# Shaping a minibinder against an AAA+ lid domain

The starting design is a helical minibinder of 90 residues that lays helices 1 and 4 against its target, an AAA ATPase AAA+ lid domain-containing protein from Euteleostomi. All structures and outcomes here are computed, and none comes from an experiment.

Target sequence, possibly a single domain: MGQREQILKLILENESVDHSVNLVDVSRETDGFSGSDLREMCRDAALLCVRDFVHAQNDSPTEDFIRPIHQSDLQKAVGKMKKSKMAGGHGGLLHAALD

Starting binder: DDEEEEEERREAERFIRIVIRYFRRRVKDPRIVRKFRRVLERALAIRNVDKTRKLLRAFFRKYGLSSLLLDAVIVLVVAFLRKLARRRRQ

Here is the predicted structure of the unmutated complex.
Amino acid sequence: MGQREQILKLILENESVDHSVNLVDVSRETDGFSGSDLREMCRDAALLCVRDFVHAQNDSPTEDFIRPIHQSDLQKAVGKMKKSKMAGGHGGLLHAALD
Amino acid sequence: DDEEEEEERREAERFIRIVIRYFRRRVKDPRIVRKFRRVLERALAIRNVDKTRKLLRAFFRKYGLSSLLLDAVIVLVVAFLRKLARRRRQ
Repeated sequence: MGQREQILKLILENESVDHSVNLVDVSRETDGFSGSDLREMCRDAALLCVRDFVHAQNDSPTEDFIRPIHQSDLQKAVGKMKKSKMAGGHGGLLHAALD
Repeated sequence: DDEEEEEERREAERFIRIVIRYFRRRVKDPRIVRKFRRVLERALAIRNVDKTRKLLRAFFRKYGLSSLLLDAVIVLVVAFLRKLARRRRQ
């Protein structure tokens, strides 16, 4: 059991997470990620759930709860982090002062 | 007039319940949860996005609450305030 899996469990311990989520798979896909990378990733996954609720309220305001994190949320967050790392490092955002 | 205000009140109460349910899964101290409900009520009364962000940040900093939870709460409350603002134009 890897150290990254233990870190993911700690970050997510107070979050609503679907029972089908496999953190072993997530840890395997996050080779080289720092603890801060993993925290940002989990934050992004949790915010997907919140944004889905907001969108549902605009279209069909019958939703009374915010859905739990699923494997696809974590997979999307992993992909986003990998893309950011390939763009030249942590934070990989173009800054207004890049010149 | 009075009917629109009552509907808006019911929507705000429903929204507060949803956000409180989300919050208390992550913050177990019922005293902090009660204080948070009052902060939500104040934010909805102010109806100003910038002031609401400041109010929520100050509350979260005061009680050492998670930045992840703060980000989620801000998204929820700001979206609701913007929804109310759009409805008044219709």

Binder helix 4 follows a target helix, with L68 and D71 at target R43, and V75, L76 and A79 over a hydrophobic patch of target V50, F53 and V54. Binder helix 1 reaches two target loops: R14, I18 and R21 meet the one around D64, while R25 and R26 meet the one around E15.

Every mutation is in the binder. Each mutant is made from and compared with the reference, the best design so far.

## Helix 4 along the target helix

Q: What does L to Y at position 76, in helix 4, do?

A: The mutant ranks far worse. L76 nestles against target V50, F53 and I66, whereas with tyrosine the model finds no reliable arrangement of the complex. A larger ring with a polar tip probably fits this hydrophobic spot poorly.

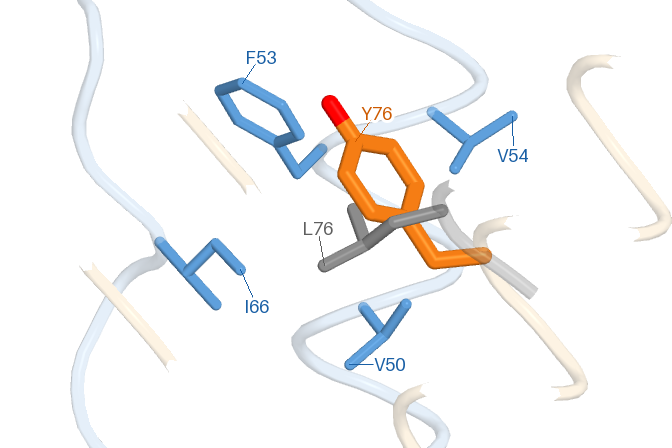
L to Y at position 76 (old side chain gray, new orange) beside target V50, F53 and I66 (blue). The close-ups each come from a single predicted structure, whose polar contacts are dashed; the description keeps to bonds found in a majority of the models.

Q: What about L to I at position 68 with A to Q at position 72, both in helix 4?

A: The pair ranks better and becomes the reference. I68 keeps leucine's contact with target R43 and adds E15 and C42. Where alanine only grazes the target, Q72 lies against target A46 and V50 and hydrogen-bonds to the A46 backbone. Binder S66 gains a hydrogen bond to target E15, though binder Y22 leaves target V50. Either mutation, or both, could supply the gain.

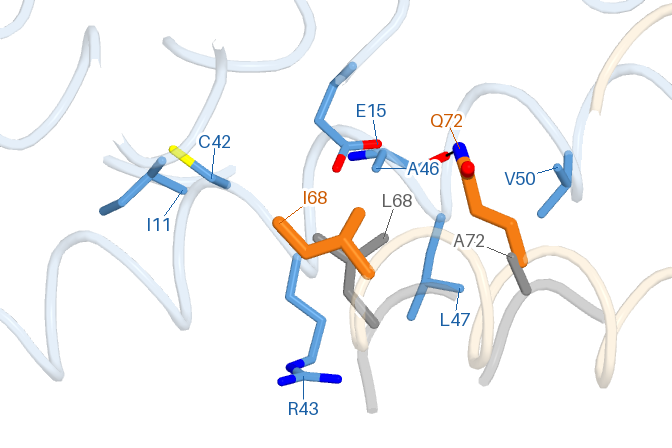
L to I at position 68 and A to Q at position 72, with target E15, C42, R43, A46 and V50.

## Around target E15 and A46

Q: How does R to Q at position 26, in helix 1, fare with Q to L at position 72?

A: Predicted affinity is far lower. R26 touches target N14, E15 and S16 and forms a salt bridge with E15; Q26 reaches only N14. L72 still lies on the target helix but cannot hydrogen-bond to it. Binder S66 and I68 also lose target E15, so the damage has several possible sources.

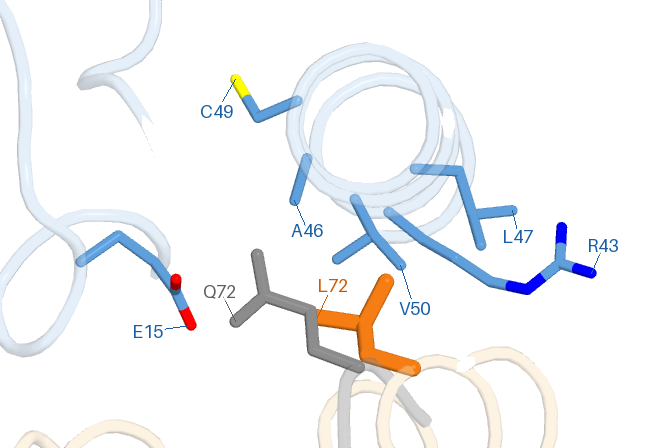
Q to L at position 72, with target A46, L47 and V50.

Q: And R to V at position 25, in helix 1?

A: This mutant is much less likely to bind, by the model. R25 hydrogen-bonds to the backbone of target I66, while valine merely brushes target S16. Reaching that backbone seems to take a long side chain with a suitable donor.

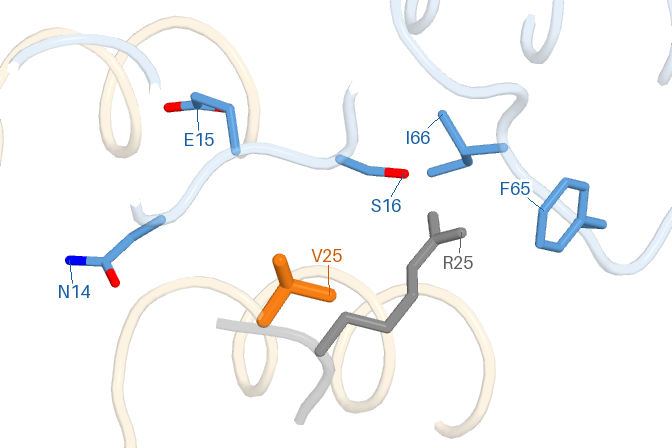
R to V at position 25, with target S16 and I66.

Q: What follows from Q to E at position 72?

A: It ranks worse. Glutamate keeps the packing on target A46 and V50 but lacks the amide that donates a hydrogen bond to the backbone. It also brings negative charge near target E15, and binder S66 loses its bond there. With shape almost unchanged, the lost donor and the repulsion are the likely causes.

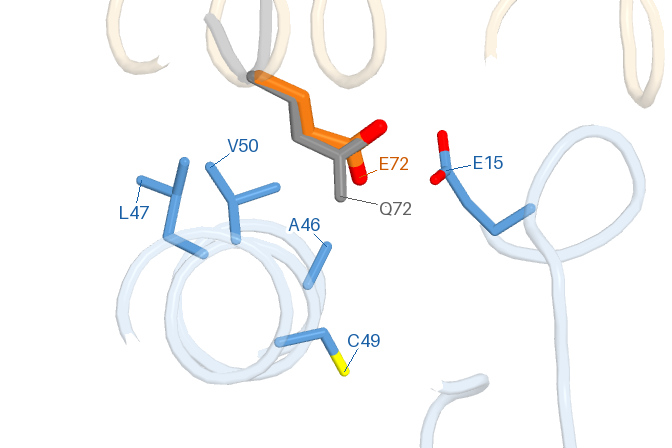
Q to E at position 72, with target E15, A46 and V50.

## Helix 4 from its first turn onward

Q: What happens with L to P at position 69, early in helix 4?

A: The mutant underperforms badly in silico. L69 has only a glancing contact with target E15, yet the proline version cannot be placed with confidence. Proline lacks a backbone NH and may distort the helix that presents I68 and Q72.

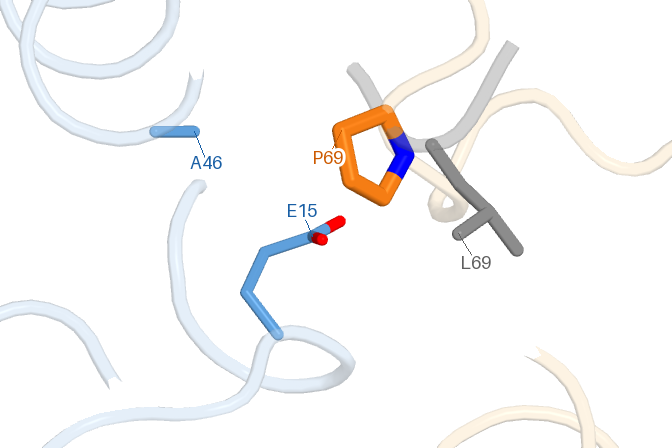
L to P at position 69 near target E15 and A46, with the mutant overlaid on the reference's pose.

Q: How does helix 4 take D to L at position 71, V to I at position 75 and L to F at position 76?

A: The trio is expected to reduce affinity greatly. In the reference, D71 forms a salt bridge with target R43, and V75 and L76 rest on target V50. The mutant has no dependable pose. Crowding by a ring at 76 would echo the tyrosine result, but it is not tested alone here.

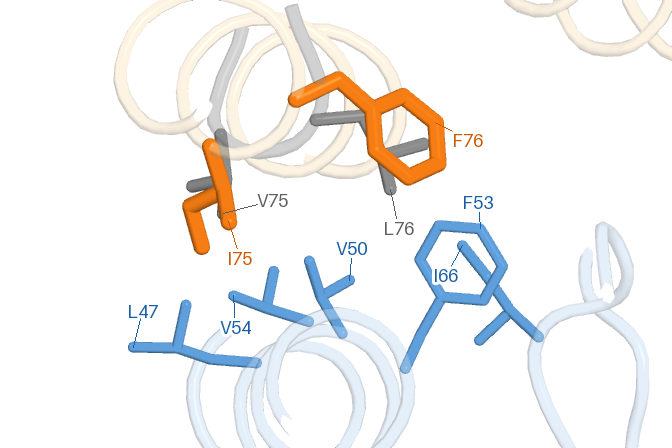
L to F at position 76 and V to I at position 75, with target V50, F53 and I66.

Q: What of S to I at position 67 with L to K at position 69, near the start of helix 4?

A: Together they rank far worse, and the model cannot settle on a complex. S67 has no lasting target contact and L69 very little, so lost contacts do not explain the result.

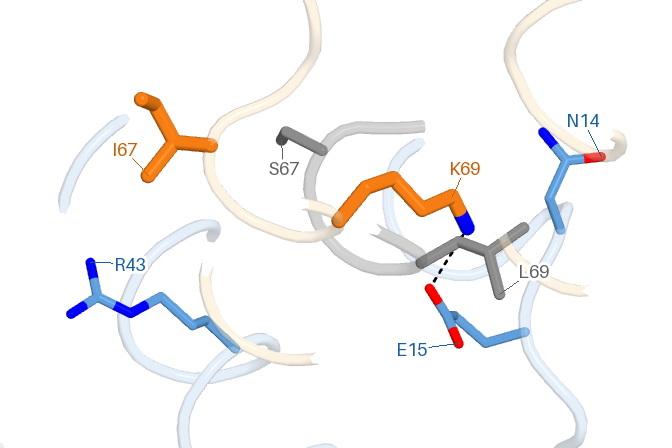
L to K at position 69 and S to I at position 67, with target N14, E15 and R43.

## Helix 1 and the target loops

Q: What comes of I to V at position 18 and R to K at position 25, in helix 1, plus Q to I at position 72?

A: Predicted affinity is much lower. The shorter V18 keeps target F53 and D64 but loses I66. K25, though still positive, makes no stable contact, and I72 keeps only target V50. The backbone bonds from 25 and 72 both disappear, as do two of binder R14's hydrogen bonds. Mild-looking swaps may add up.

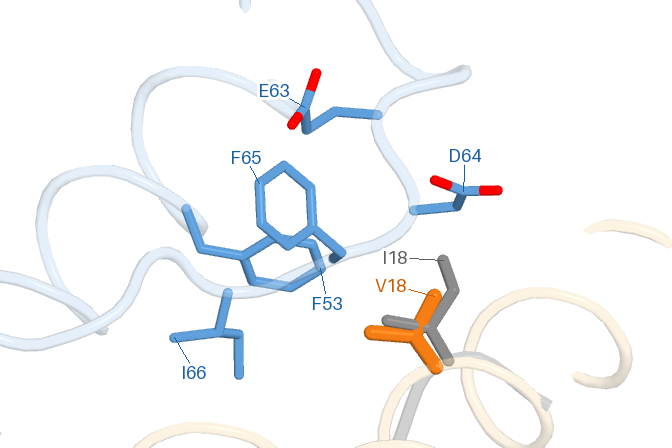
I to V at position 18, with target F53, D64 and I66.

Q: How about R to E at position 14, R to Y at position 21 and, in the loop before helix 4, S to T at position 66?

A: The mutant ranks far worse, with no trustworthy pose. In the reference, R14 hydrogen-bonds to target Q57 and the backbone of P61 and E63, R21 to the backbone of target D64, and S66 to target E15. Removing two arginines and adding a glutamate beside an acidic loop is plausibly unfavorable.

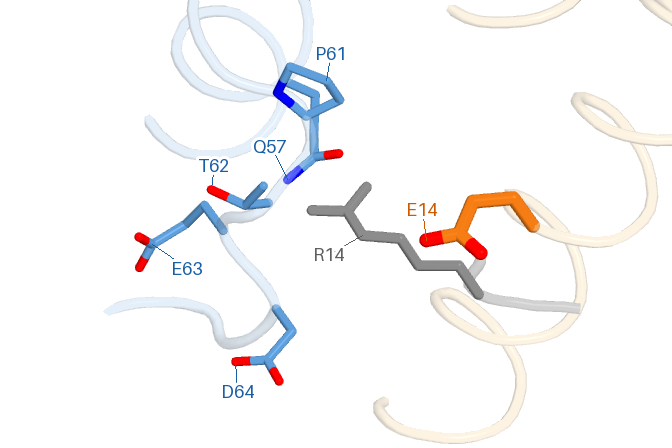
R to E at position 14, with target Q57, P61, E63 and D64.

Q: What does R to Y at position 26 do on its own?

A: By the model, binding becomes far less likely. Tyrosine trades the salt bridge with target E15 for a hydrogen bond and loses target N14 and S16. Binder S66 and I68 both let go of E15, and I68 also leaves target C42, suggesting that the ring unsettles neighboring contacts.

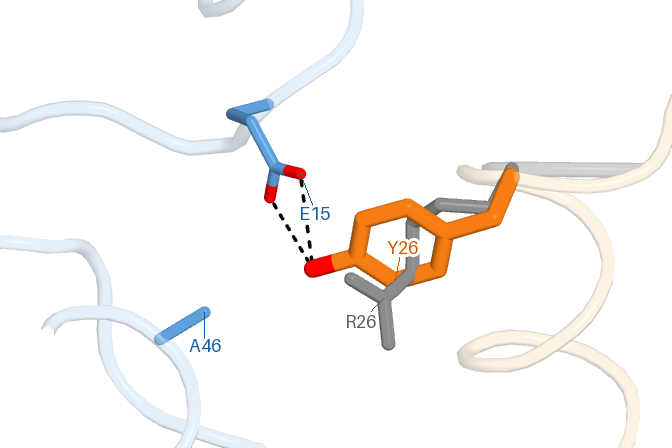
R to Y at position 26 near target E15 and A46, with the old binder overlaid on the new pose.

Q: And E to A at position 3 with R to L at position 26, both in helix 1?

A: This pair ranks far worse and yields no credible complex. E3 has no steady contact with the target, while leucine cannot make R26's salt bridge with target E15. The two effects cannot be separated, so this is no verdict on leucine alone.

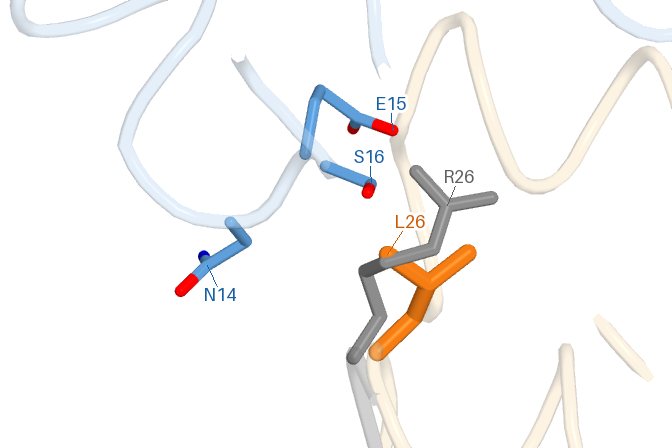
R to L at position 26 near target N14, E15 and S16, with the mutant overlaid on the reference's pose.

Q: What results from R to S at position 14 with R to W at position 21?

A: The mutant heavily underperforms the reference in silico. Serine makes none of R14's hydrogen bonds, and W21 exchanges the bond to target D64 for packing on target F65. Binder R26, S66 and I68 lose contacts too. The aromatic contact apparently cannot replace the arginines' polar network.

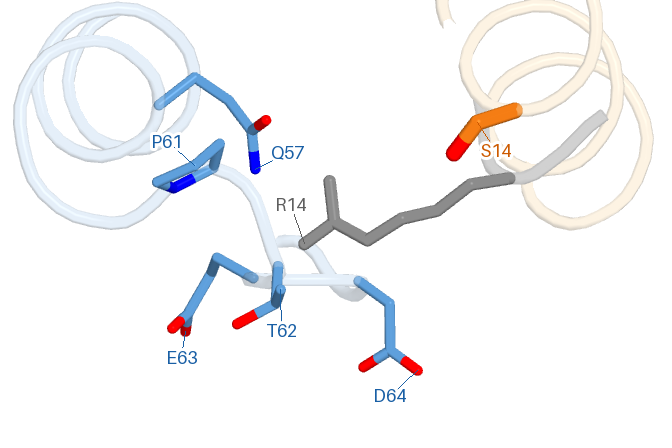
R to S at position 14, with target Q57, P61 and E63.

Q: Where does R to Y at position 25 with S to T at position 66 lead?

A: Predicted affinity is far lower. Y25 leans on target S16 without bonding to the I66 backbone, and T66 loses target E15 despite keeping a hydroxyl. Binder Q72 also loses its backbone bond. Like valine and lysine, tyrosine does not reproduce arginine's contact, although T66 may share the blame.

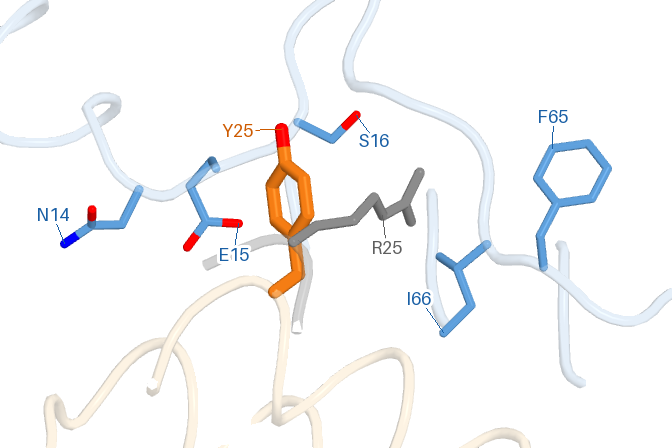
R to Y at position 25, with target S16, F65 and I66.

## Helix 4 and its surroundings

Q: What is the effect of I to K at position 68 with L to K at position 76?

A: The pair is expected to reduce affinity sharply, and no reliable pose emerges. I68 lies against target R43 and L76 against target V50 and F53. Lysines would probably put one positive charge beside another and a second on a hydrophobic surface.

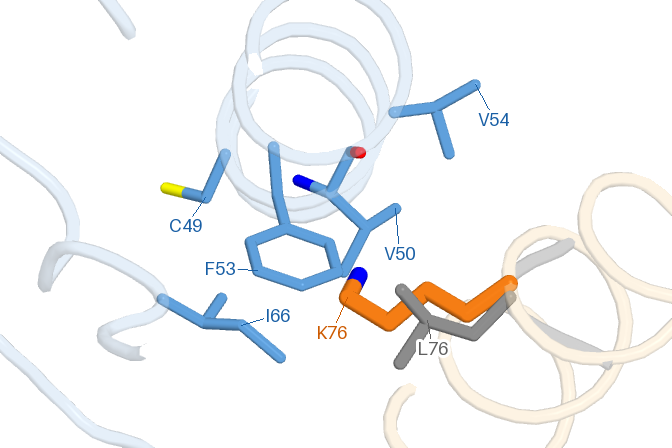
L to K at position 76 near target V50, F53 and I66, with the mutant overlaid on the reference's pose.

Q: What about V to Y at position 75?

A: This mutant outperforms the reference in silico and replaces it. Valine touches only target V50, whereas tyrosine spreads across target L47, V50, R51 and V54. The broader packing probably explains the gain: position 75 appears to have room for a ring that its neighbor 76 lacks.

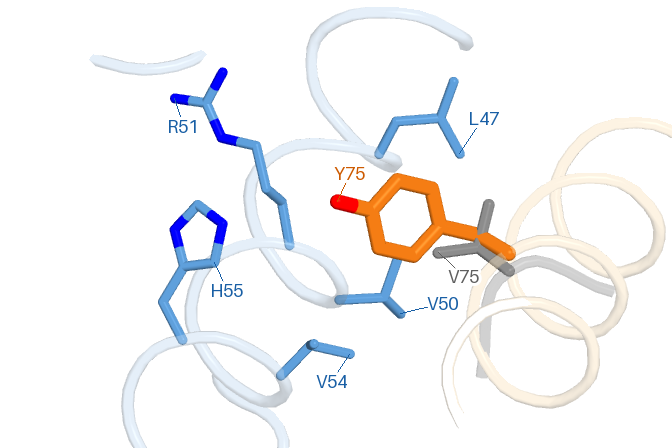
V to Y at position 75, with target L47, V50, R51 and V54.

Q: How does L to G at position 69 fare?

A: It ranks far worse. Little direct contact is lost, just a light touch on target E15, but binder R25 and S66 lose their hydrogen bonds to the target. Together with the proline result, this suggests that L69 supports the binder's own local structure.

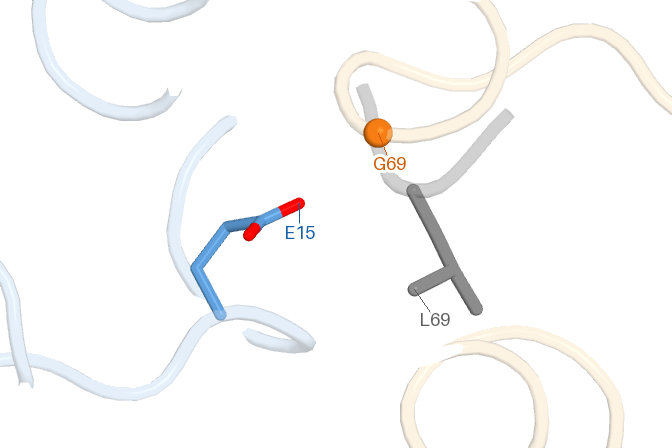
L to G at position 69, with target E15.

Q: And D to W at position 71, Q to W at position 72 and Y to G at position 75?

A: The mutant is far less likely to bind, by the model, which cannot dock it convincingly. The side chains that meet target R43, bond to target A46 and cover target L47 through V54 are all replaced. The tryptophans may crowd the interface while glycine leaves a gap.

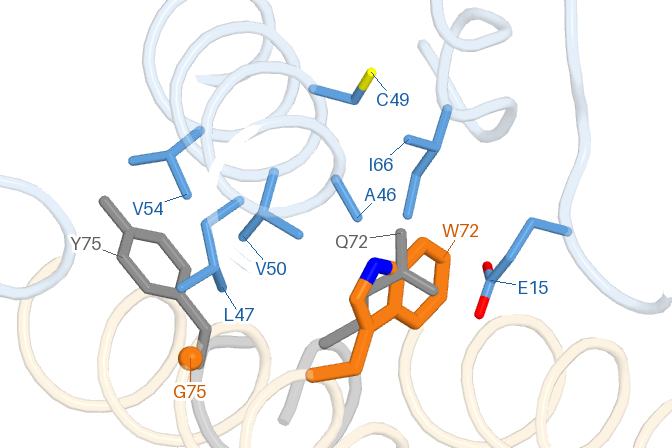
Q to W at position 72 and Y to G at position 75, with target A46, L47, V50 and V54.

Q: What happens with R to L at position 26, T to A at position 52, in helix 3, and D to A at position 71?

A: Predicted affinity is higher, and this mutant becomes the reference. L26 gives up the salt bridge but packs on target E15 and S16. A71 likewise loses its salt bridge while still touching target R43. Position 52 has no steady target contact either way, and binder L76 loses target I66. These contacts do not readily explain the gain, and no one mutation can claim it. Since L26 also appears in a much poorer mutant, its value may depend on its companions.

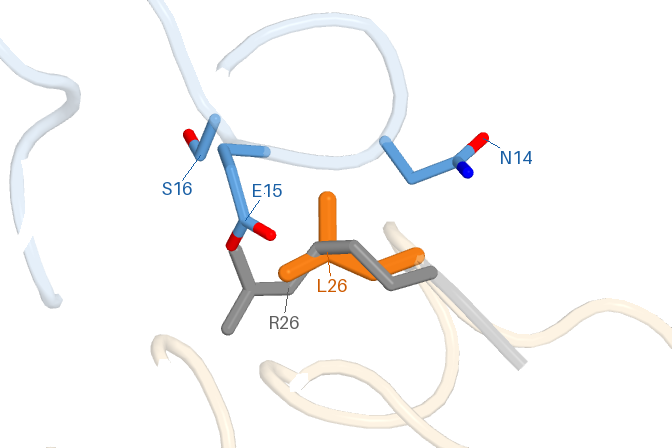
R to L at position 26, with target N14, E15 and S16.

## The whole interface

That last mutant is the best design overall. It carries L26, A52, I68, A71, Q72 and Y75, ranks far better than the start, and has a confidently predicted interface.

Final binder: DDEEEEEERREAERFIRIVIRYFRRLVKDPRIVRKFRRVLERALAIRNVDKARKLLRAFFRKYGLSSILLAQVIYLVVAFLRKLARRRRQ

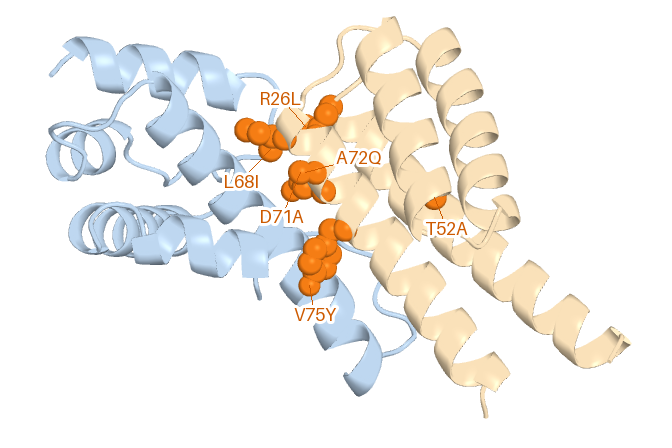
The final complex, with the target pale blue, the binder pale orange and side chains that differ from the start as orange spheres.

Along the target helix, the predictions favor fitted hydrophobic side chains on the binder: isoleucine at 68 against target C42 and R43, tyrosine at 75 across target L47 to V54, and leucine at 76 on target V50 and F53. Among these they favor a neutral hydrogen-bond donor, glutamine at 72, facing the backbone of target A46.

At the target loops, they favor arginine at binder position 25, bonded to the backbone of target I66. Arginines at 14 and 21 beside the acidic loop, isoleucine at 18 on target F53, and serine at 66 bonded to target E15 also carry the interface, though none is tested alone. The salt bridges from binder positions 26 and 71 appear dispensable in the final combination.

The predictions argue against tyrosine at 26 or 76, valine at 25, negative charge at 72, and proline or glycine at 69, where leucine seems to matter despite scarcely meeting the target.